The starting design is a 65-residue minibinder, set against an Asp23/Gls24 family envelope stress response protein from Novibacillus thermophilus; the target sequence used here may be one domain of it. Every structure and every effect below is what a structure prediction model expects, not a measurement, and real binding may differ.

Target: MKTMEHQDWTPFDQTALGTVEIAPEVIEFIAGTAALDVEGVHALSGGFVGDIQEKLGRKNVRKGIRVRIGDQEVEVALSVIMVYGSSIPRVANELQHKVKQSIETMTSLTVKRVNVYVTGVAWDK
Starting binder: GSEEKNEVFIFLFTEEEARKMREKVRKEMQEEYNPDQQIYVIDPDGTAWALEKDKDGELRWYPLN

Backbone model:
Amino acid sequence: MKTMEHQDWTPFDQTALGTVEIAPEVIEFIAGTAALDVEGVHALSGGFVGDIQEKLGRKNVRKGIRVRIGDQEVEVALSVIMVYGSSIPRVANELQHKVKQSIETMTSLTVKRVNVYVTGVAWDK
Amino acid sequence: GSEEKNEVFIFLFTEEEARKMREKVRKEMQEEYNPDQQIYVIDPDGTAWALEKDKDGELRWYPLN
């Protein structure tokens, strides 16, 4: 393994450095927008901290979405409330596909996996 | 393939709901099986159930403890 201190970014590496900084909040926004567009998803499950921030009007944090950004790859975890009566396997598959497609289209990152946590069901009226 | 599988975890509030959901999901997956998706149902007491095919090709729920 080579030391990272001798890997100083030089002008010759600018193109690689120019594509590195994608904030997790951007990925969370993309994933959340895609997820809520899937038929059968009632809502994202915001969690403790995410609920507080939504009440304060902040849009850059979504607690129902966790993102791990690695070496040009990303893993996404979504906590969702599904519509009552929907086919959870079918909705989850569509959800996983749409989120993967949206992130890969908008960021050029590779989505390694999209895991879905179904934490409730709700009537969609 | 060599890609990692997507996972689905279903958390339900009662054992009755979990049992009903396991049967519903099993039937739905039997109709439209997706081998690239791993589905788990988590009981209120923390017991995880995994959906897998048995040797006869029938989908069944197995406890993972």
């Amino acid at each position: 393994m080579k030391t990272m201190e001798h890997q100083d970014w030089t002008p010759f590496d600018q193109t690689a450095l120019g594509t590195v900084e994608i904030a997790p909040e951007v990925i969370e926004f993309i994933a959340g927008t895609a997820a809520l567009d899937v038929e059968g998803v009632h809502a994202l499950s915001g969690g403790f901290v995410g609920d507080i921030q939504e009440k304060l009007g902040r849009k850059n944090v979504r607690k129902g979405i966790r993102v791990r950004i690695g070496d040009q790859e990303v893993e996404v975890a979504l906590s969702v409330i599904m519509v009552y009566g929907s086919s959870i396997p079918r909705v989850a598959n569509e959800l996983q596909h749409k989120v993967k497609q949206s992130i890969e289209t908008m960021t050029s990152l590779t989505v390694k996996r999209v895991n879905v946590y179904v934490t409730g069901v709700a009537w969609d009226k | 393939g060599s890609e990692e599988k997507n996972e689905v975890f279903i958390f339900l509030f009662t054992e009755e709901e979990a049992r009903k959901m396991r049967e519903k999901v099993r039937k739905e997956m039997q109709e439209e099986y997706n081998p690239d998706q791993q589905i788990y149902v988590i009981d209120p007491d923390g017991t995880a159930w995994a959906l897998e095919k048995d040797k006869d090709g029938e989908l069944r729920w197995y406890p993972l403890n």

In the predicted complex, the binder's first strand (N6 to F11) runs beside the target strand that holds R113 to V118, and the two pair through their backbones. The binder's helix, from M21 to M29, lies over the target's S86, S87, I88 and P89. The second strand adds Q37, near the target's Q96, and I39, against the target's P89.

Q: F9, in the binder's first strand, pairs with the backbone of the target's V116 and V118 and rests on the target's Y117. I39, in the second strand, sits against the target's P89. Does F9->A/I39->Y strengthen or weaken the complex with the target?
A: It weakens it, by a large predicted margin, and the starting design stays the running best. The model finds no dependable placement for either new residue, so no new contacts can be read. Alanine's small size probably gives Y117 little to rest against, but the mutant doesn't separate the two substitutions.

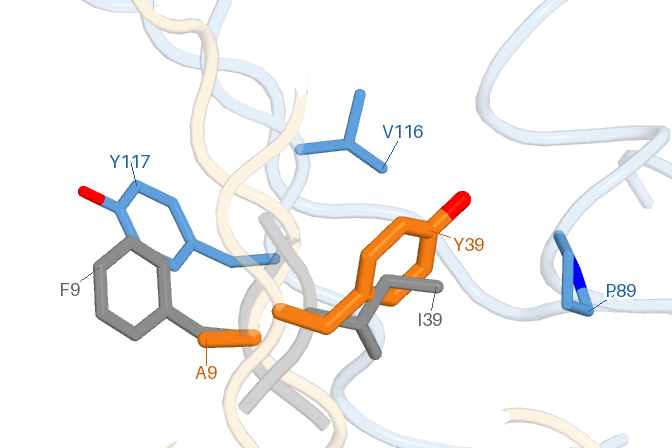
Close-up of F9->A/I39->Y, with the old side chains in gray, the new ones in orange and the target's P89, V116 and Y117 in blue. Throughout, dashed lines are the polar contacts of just the one model drawn; only those that persist from model to model count as bonds in the text.

Q: E28, on the helix, hydrogen-bonds to the target's S87 and touches S87 and P89. What's the likely effect of E28->D?
A: Likely no real change, so the substitution is not kept. D28 still touches S87 and P89 but loses the hydrogen bond, presumably because aspartate is shorter. Small new contacts, from the binder's V8 to the target's V116 and from K24 to G85, may make up for it.

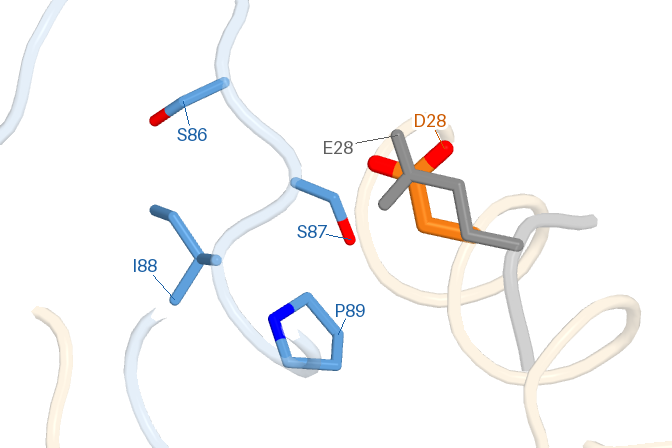
Close-up of E28->D beside the target's S86, S87, I88 and P89.

Q: Same position, with a large aromatic in place of the acid. Can the E28->F variant out-bind the running best?
A: No, it is predicted to fall short, and E28 stays. F28 reaches S87, P89 and R90 of the target, yet phenylalanine can't replace the hydrogen bond to S87, and K24 also loses its bond to the backbone of S86. The likely reason is that an oily ring is a poor match for this polar loop.

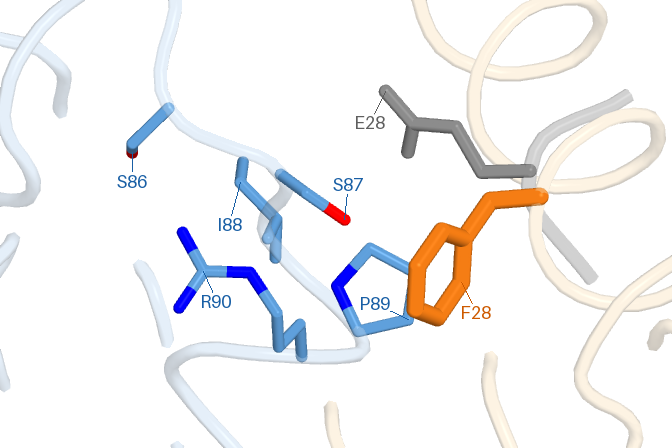
Close-up of E28->F beside the target's S86, S87, I88, P89 and R90.

Q: E4, in the loop before the first strand, only grazes the target's K112, while F9 pairs with V116 and V118 and rests on Y117. Is binding to the target diminished in the E4->P/F9->H mutant?
A: No; it is predicted to be enhanced, and both substitutions carry forward. P4 now sits against K112, and H9 keeps all of F9's contacts, perhaps because histidine is also an aromatic ring. E7 loses a hydrogen bond to N115. Which substitution brings the gain can't be told from this mutant.

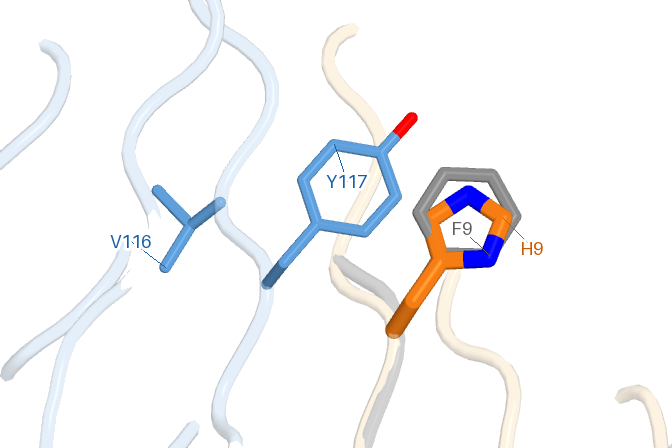
Close-up of F9->H beside the target's V116 and Y117.

Q: E28 still bonds to S87 and touches S87 and P89 in the new running best. Does E28->D strengthen or weaken the complex this time?
A: It weakens it, according to the model, and E28 stays. As before, D28 keeps the touching contacts and loses the hydrogen bond, again fitting a side chain that is too short. Here the helix's V25 also comes away from the target's P89.

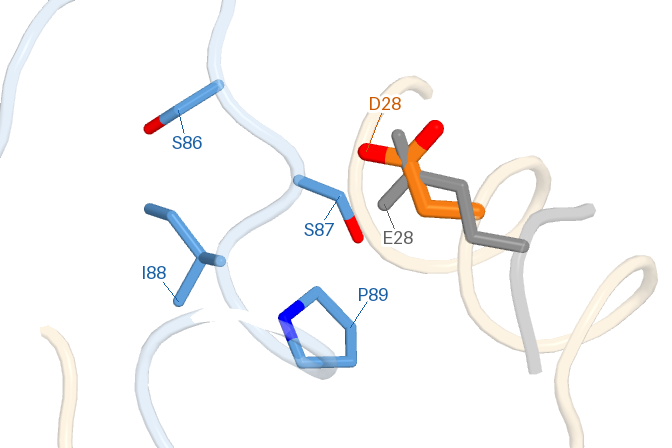
Close-up of E28->D, in the later background, beside the target's S86, S87, I88 and P89.

Q: E3, in the leading loop, and L59, in the binder's fourth strand, have no steady contact with the target. What's the likely effect of E3->Y/L59->V?
A: Likely a gain in binding, and the pair joins the running best. Neither Y3 nor V59 makes a steady contact either, so the interface doesn't explain the improvement, and the two substitutions can't be told apart.

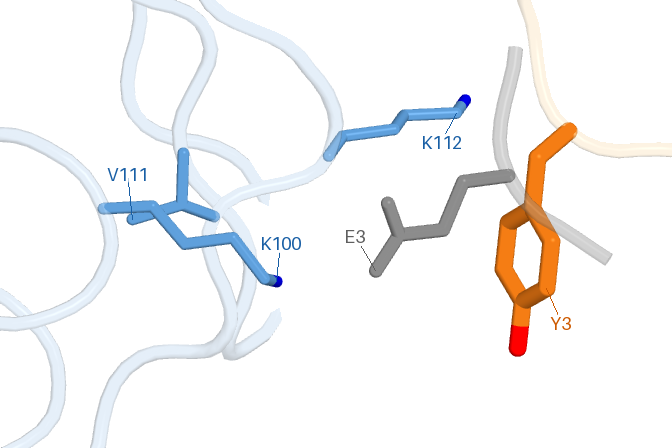
Close-up of E3->Y, with the target's K100, V111 and K112 drawn.

Q: On the helix, K24 hydrogen-bonds to the backbone of the target's S86, and E28 bonds to and touches S87. Can the K24->R/E28->N variant out-bind the running best?
A: No, it is predicted to fall far short, and neither substitution is kept. R24 loses the bond to S86 and only skims Y84 and G85. N28 keeps its bond to S87 but now leans on P89. Arginine's bulkier head group may fit this tight loop less well than lysine, though the loss belongs to the pair.

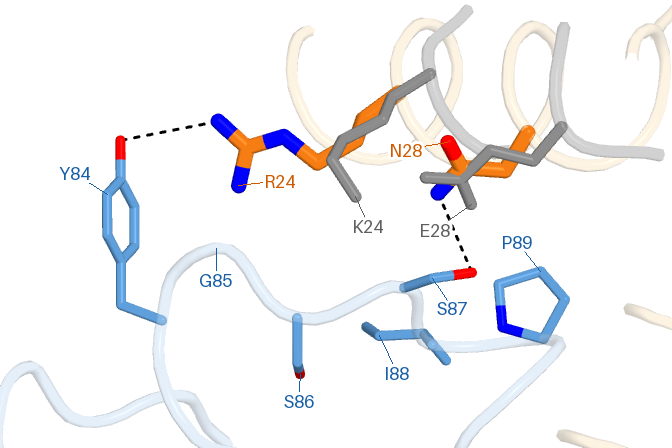
Close-up of K24->R/E28->N beside the target's Y84, G85, S86, S87, I88 and P89.

Q: E7, in the first strand, forms a salt bridge with the target's R113, touches N115, and pairs through its backbone with Q96, N115 and V116. I10 rests on the target's I88 and V118. Is binding to the target diminished in the E7->N/I10->K mutant?
A: Yes, strongly diminished in the prediction, so the running best stands. Neither new residue has a placement to trust. Asparagine has no charge to offer R113, and lysine puts a charge where an oily side chain sat; either could account for the loss.

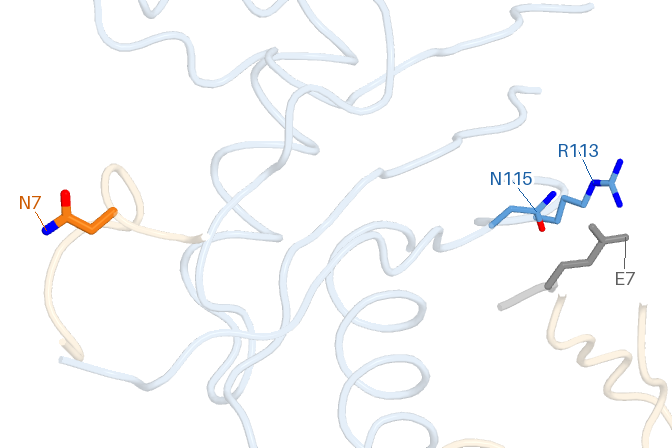
Close-up of E7->N, laid onto the earlier design's pose, with the target's R113 and N115.

Q: H9 pairs with the backbone of V116 and V118 and rests on Y117. Does H9->K strengthen or weaken the complex with the target?
A: It weakens it greatly, the model suggests, and H9 stays. K9 keeps the same pairing and still touches Y117, but nearby E7 loses its salt bridge with R113. A likely reason is that lysine has no aromatic ring to set against the tyrosine.

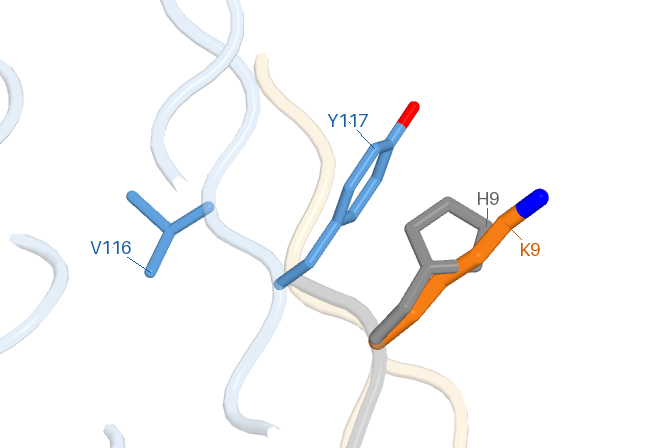
Close-up of H9->K beside the target's V116 and Y117.

Q: K24 bonds to the backbone of the target's S86, and its neighbor V25 sits against P89. What's the likely effect of K24->G/V25->L?
A: Likely no real change, and the running best is kept. G24 has no side chain to reach the target, while L25 still covers P89, and E28 shifts its contact from S87 to P89. The bond from K24 may matter less than it looks, unless the leucine is hiding a cost.

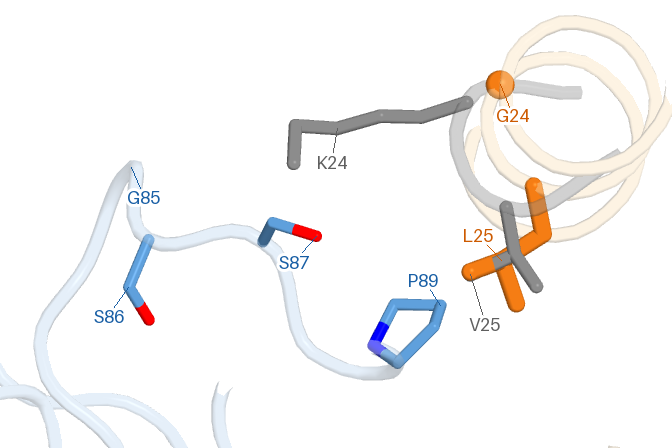
Close-up of K24->G/V25->L beside the target's G85, S86, S87 and P89.

Q: E7 holds its salt bridge with R113 and touches N115, and M21, on the helix, rests on I88. Can the E7->A/M21->I variant out-bind the running best?
A: No, it is predicted to fall far short, and both residues stay. A7 keeps backbone bonds to N115 and V116 but loses the one to Q96, the salt bridge and the touch on N115. I21 still covers I88, and the binder's N34 loses its bond to N93. The missing charge opposite R113 is the likelier cause, though not an isolated one.

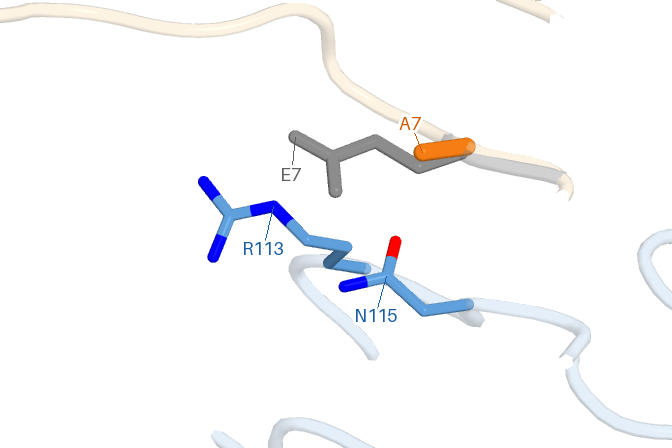
Close-up of E7->A beside the target's R113 and N115.

Q: H9 and F11 both rest on Y117 and both pair through their backbones, H9 with V116 and V118, F11 with V118. Is binding to the target diminished in the H9->F/F11->P mutant?
A: Yes, diminished by a wide predicted margin, and the running best is unchanged. No trustworthy placement emerges for either residue. Proline is generally a poor fit inside a paired strand, which probably matters here, but the mutant says little about phenylalanine at position 9.

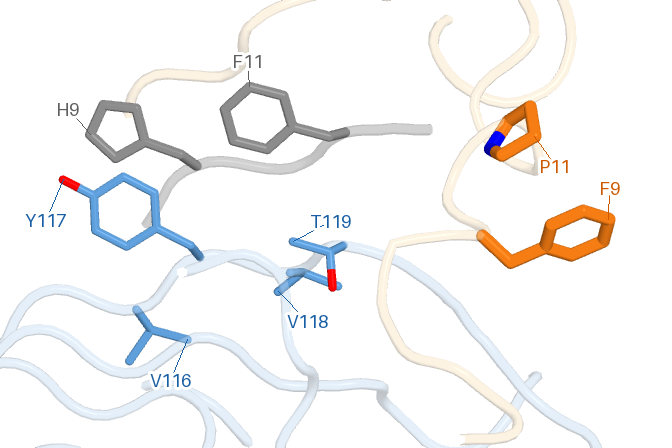
Close-up of H9->F/F11->P, laid onto the earlier design's pose, with the target's V116, Y117, V118 and T119.

Q: H9 again, with its strand pairing and its place on Y117. Does H9->L strengthen or weaken the complex with the target?
A: It weakens it, with a large predicted loss, and H9 stays. L9 keeps every contact H9 had, and Y3 even gains a touch on K112. Contacts alone don't explain the drop; as with lysine, the missing aromatic ring is the likely reason.

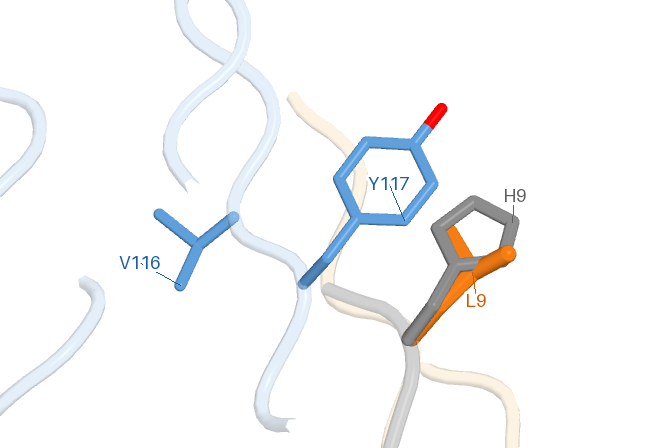
Close-up of H9->L beside the target's V116 and Y117.

Q: N6, at the start of the first strand, hydrogen-bonds to the backbone of the target's V114 and touches Q96 and V114. What's the likely effect of N6->L?
A: Likely a loss in binding, so N6 stays. L6 touches more of the target, namely A92, N93, Q96 and V114, but its oily side chain can't make the hydrogen bond. P4 moves from R113 toward Q96 and K100, and E7 loses its backbone bonds to Q96 and N115.

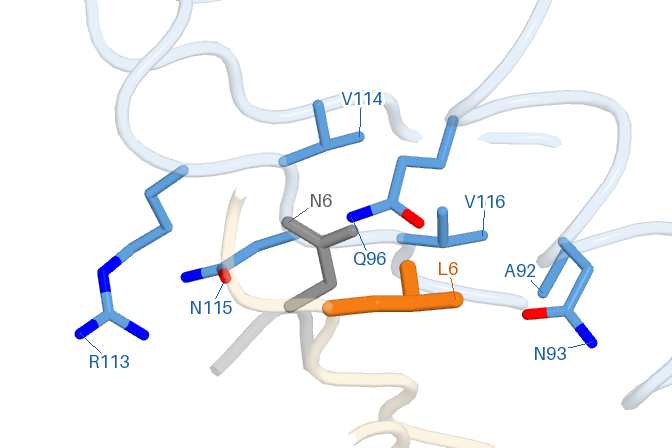
Close-up of N6->L beside the target's A92, N93, Q96, R113, V114, N115 and V116.

Q: N6 bonds to the backbone of V114 and touches Q96 and V114, while Q37, in the second strand, bonds to Q96. Can the N6->D/Q37->N variant out-bind the running best?
A: No, it is expected to fall short, and neither substitution is kept. D6 and N37 both keep their hydrogen bonds, but D6 no longer touches V114, and N34 loses its bond to N93. These small losses explain the result only in part, and the pair can't be split.

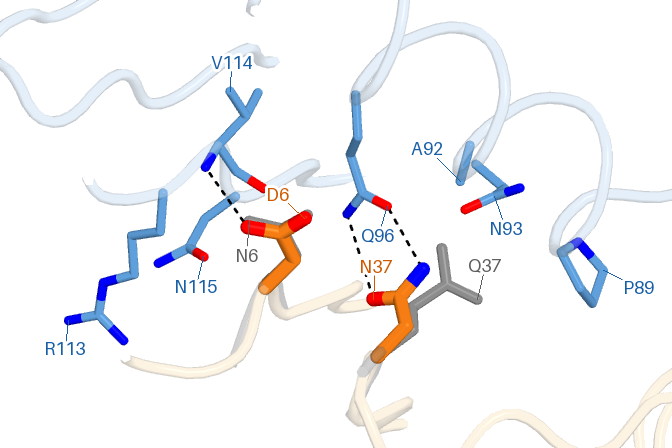
Close-up of N6->D/Q37->N beside the target's P89, A92, N93, Q96, R113, V114 and N115.

Q: S2, near the front end, and E32, in the loop after the helix, have no steady contact with the target in the running best. Is binding to the target diminished in the S2->P/E32->D mutant?
A: No; it is predicted to be enhanced, and both substitutions carry forward. P2 and D32 also stay clear of the target, and N6 even gives up its touch on V114. The contacts offer no reason for the gain, nor a way to divide it.

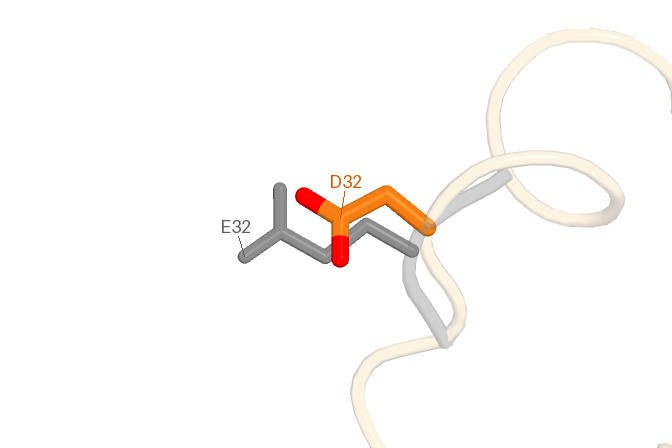
Close-up of E32->D, with no target residue near enough to be drawn.

Q: D43, in the second strand, sits away from the target. Does D43->N strengthen or weaken the complex with the target?
A: It strengthens it, in the model's view, and N43 joins the running best. The substitution removes a negative charge, but N43 has no steady contact with the target either, so the cause stays open.

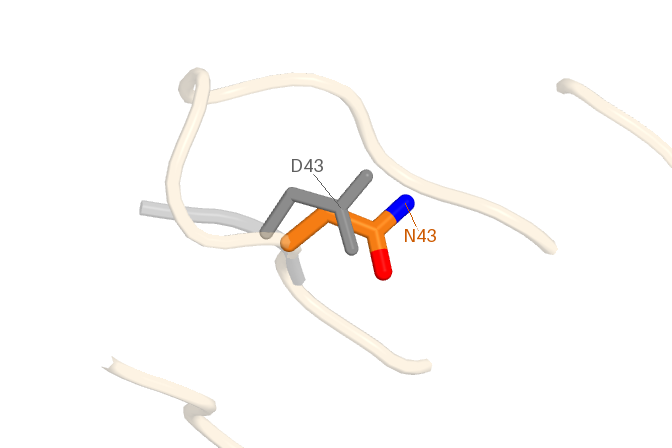
Close-up of D43->N, with no target residue near enough to be drawn.

Q: N6 bonds to the backbone of V114 and touches Q96, and K24 bonds to the backbone of S86. What's the likely effect of N6->R/K24->A?
A: Likely a large loss in binding, and both residues stay. R6 gains hydrogen bonds to N93, Q96 and H97 but gives up V114, and A24 reaches nothing. Y3 swings onto Q96 and H97, while E7 loses its salt bridge, E28 its touch on S87 and N34 its bond to N93. The long, charged arginine may be what upsets its neighbors.

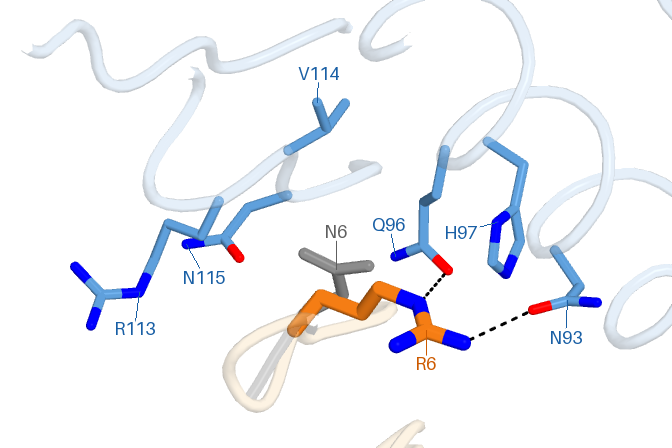
Close-up of N6->R beside the target's N93, Q96, H97, R113, V114 and N115.

Q: E7 still has its salt bridge with R113, its touch on N115 and its backbone bonds to Q96, N115 and V116. Can the E7->R variant out-bind the running best?
A: No, it is predicted to fall far short, and E7 stays. R7 keeps the backbone bonds and the touch on N115, but its positive charge now sits close to that of R113. Repulsion between like charges is the likely reason, and here no second substitution clouds the reading.

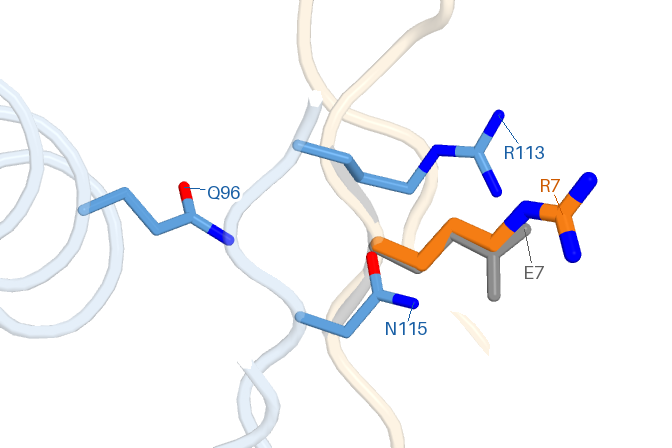
Close-up of E7->R beside the target's Q96, R113 and N115.

The best design overall is therefore the one completed by D43->N. It carries S2->P, E3->Y, E4->P, F9->H, E32->D, D43->N and L59->V, and is predicted to bind far better than the start.

Final binder: GPYPKNEVHIFLFTEEEARKMREKVRKEMQEDYNPDQQIYVINPDGTAWALEKDKDGEVRWYPLN

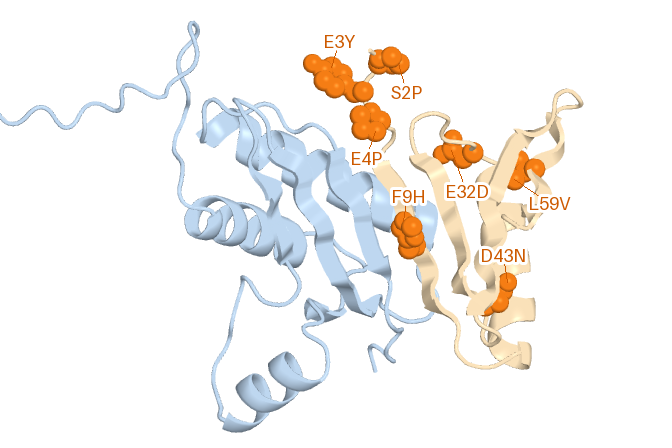
The whole final complex, with the target in pale blue, the binder in pale orange and the side chains that differ from the start as orange spheres.

Q: What does this target want from a binder?
A: The predictions favor a first strand that pairs with the target's R113 to V118 and carries the right side chains. Position 7 wants an acid facing R113: arginine alone costs a great deal, and asparagine and alanine do badly in pairs. Position 9 wants an aromatic ring on Y117. Histidine is clearly favored over lysine and leucine, though its edge over phenylalanine is never isolated. Position 6 favors asparagine, small and polar, over leucine; aspartate and arginine also lose, but only in company. Position 10 probably wants an oily residue, and position 11 is best spared proline, though both rest on paired substitutions.

On the helix, glutamate at 28 suits S87 better than phenylalanine does, while aspartate ranges from neutral to worse. M21, V25 and M29 cover I88 and P89 with oily side chains. K24 looks useful but may be replaceable, since glycine there, paired with leucine at 25, costs nothing clear. Away from the main contacts, changes at 2, 3, 4, 32, 43 and 59 come with predicted gains that the interface mostly can't explain, so they are better taken as leads than as rules. What to avoid is clearer: a positive charge facing R113, a non-aromatic residue on Y117, and the assumption that more contacts mean a better binder.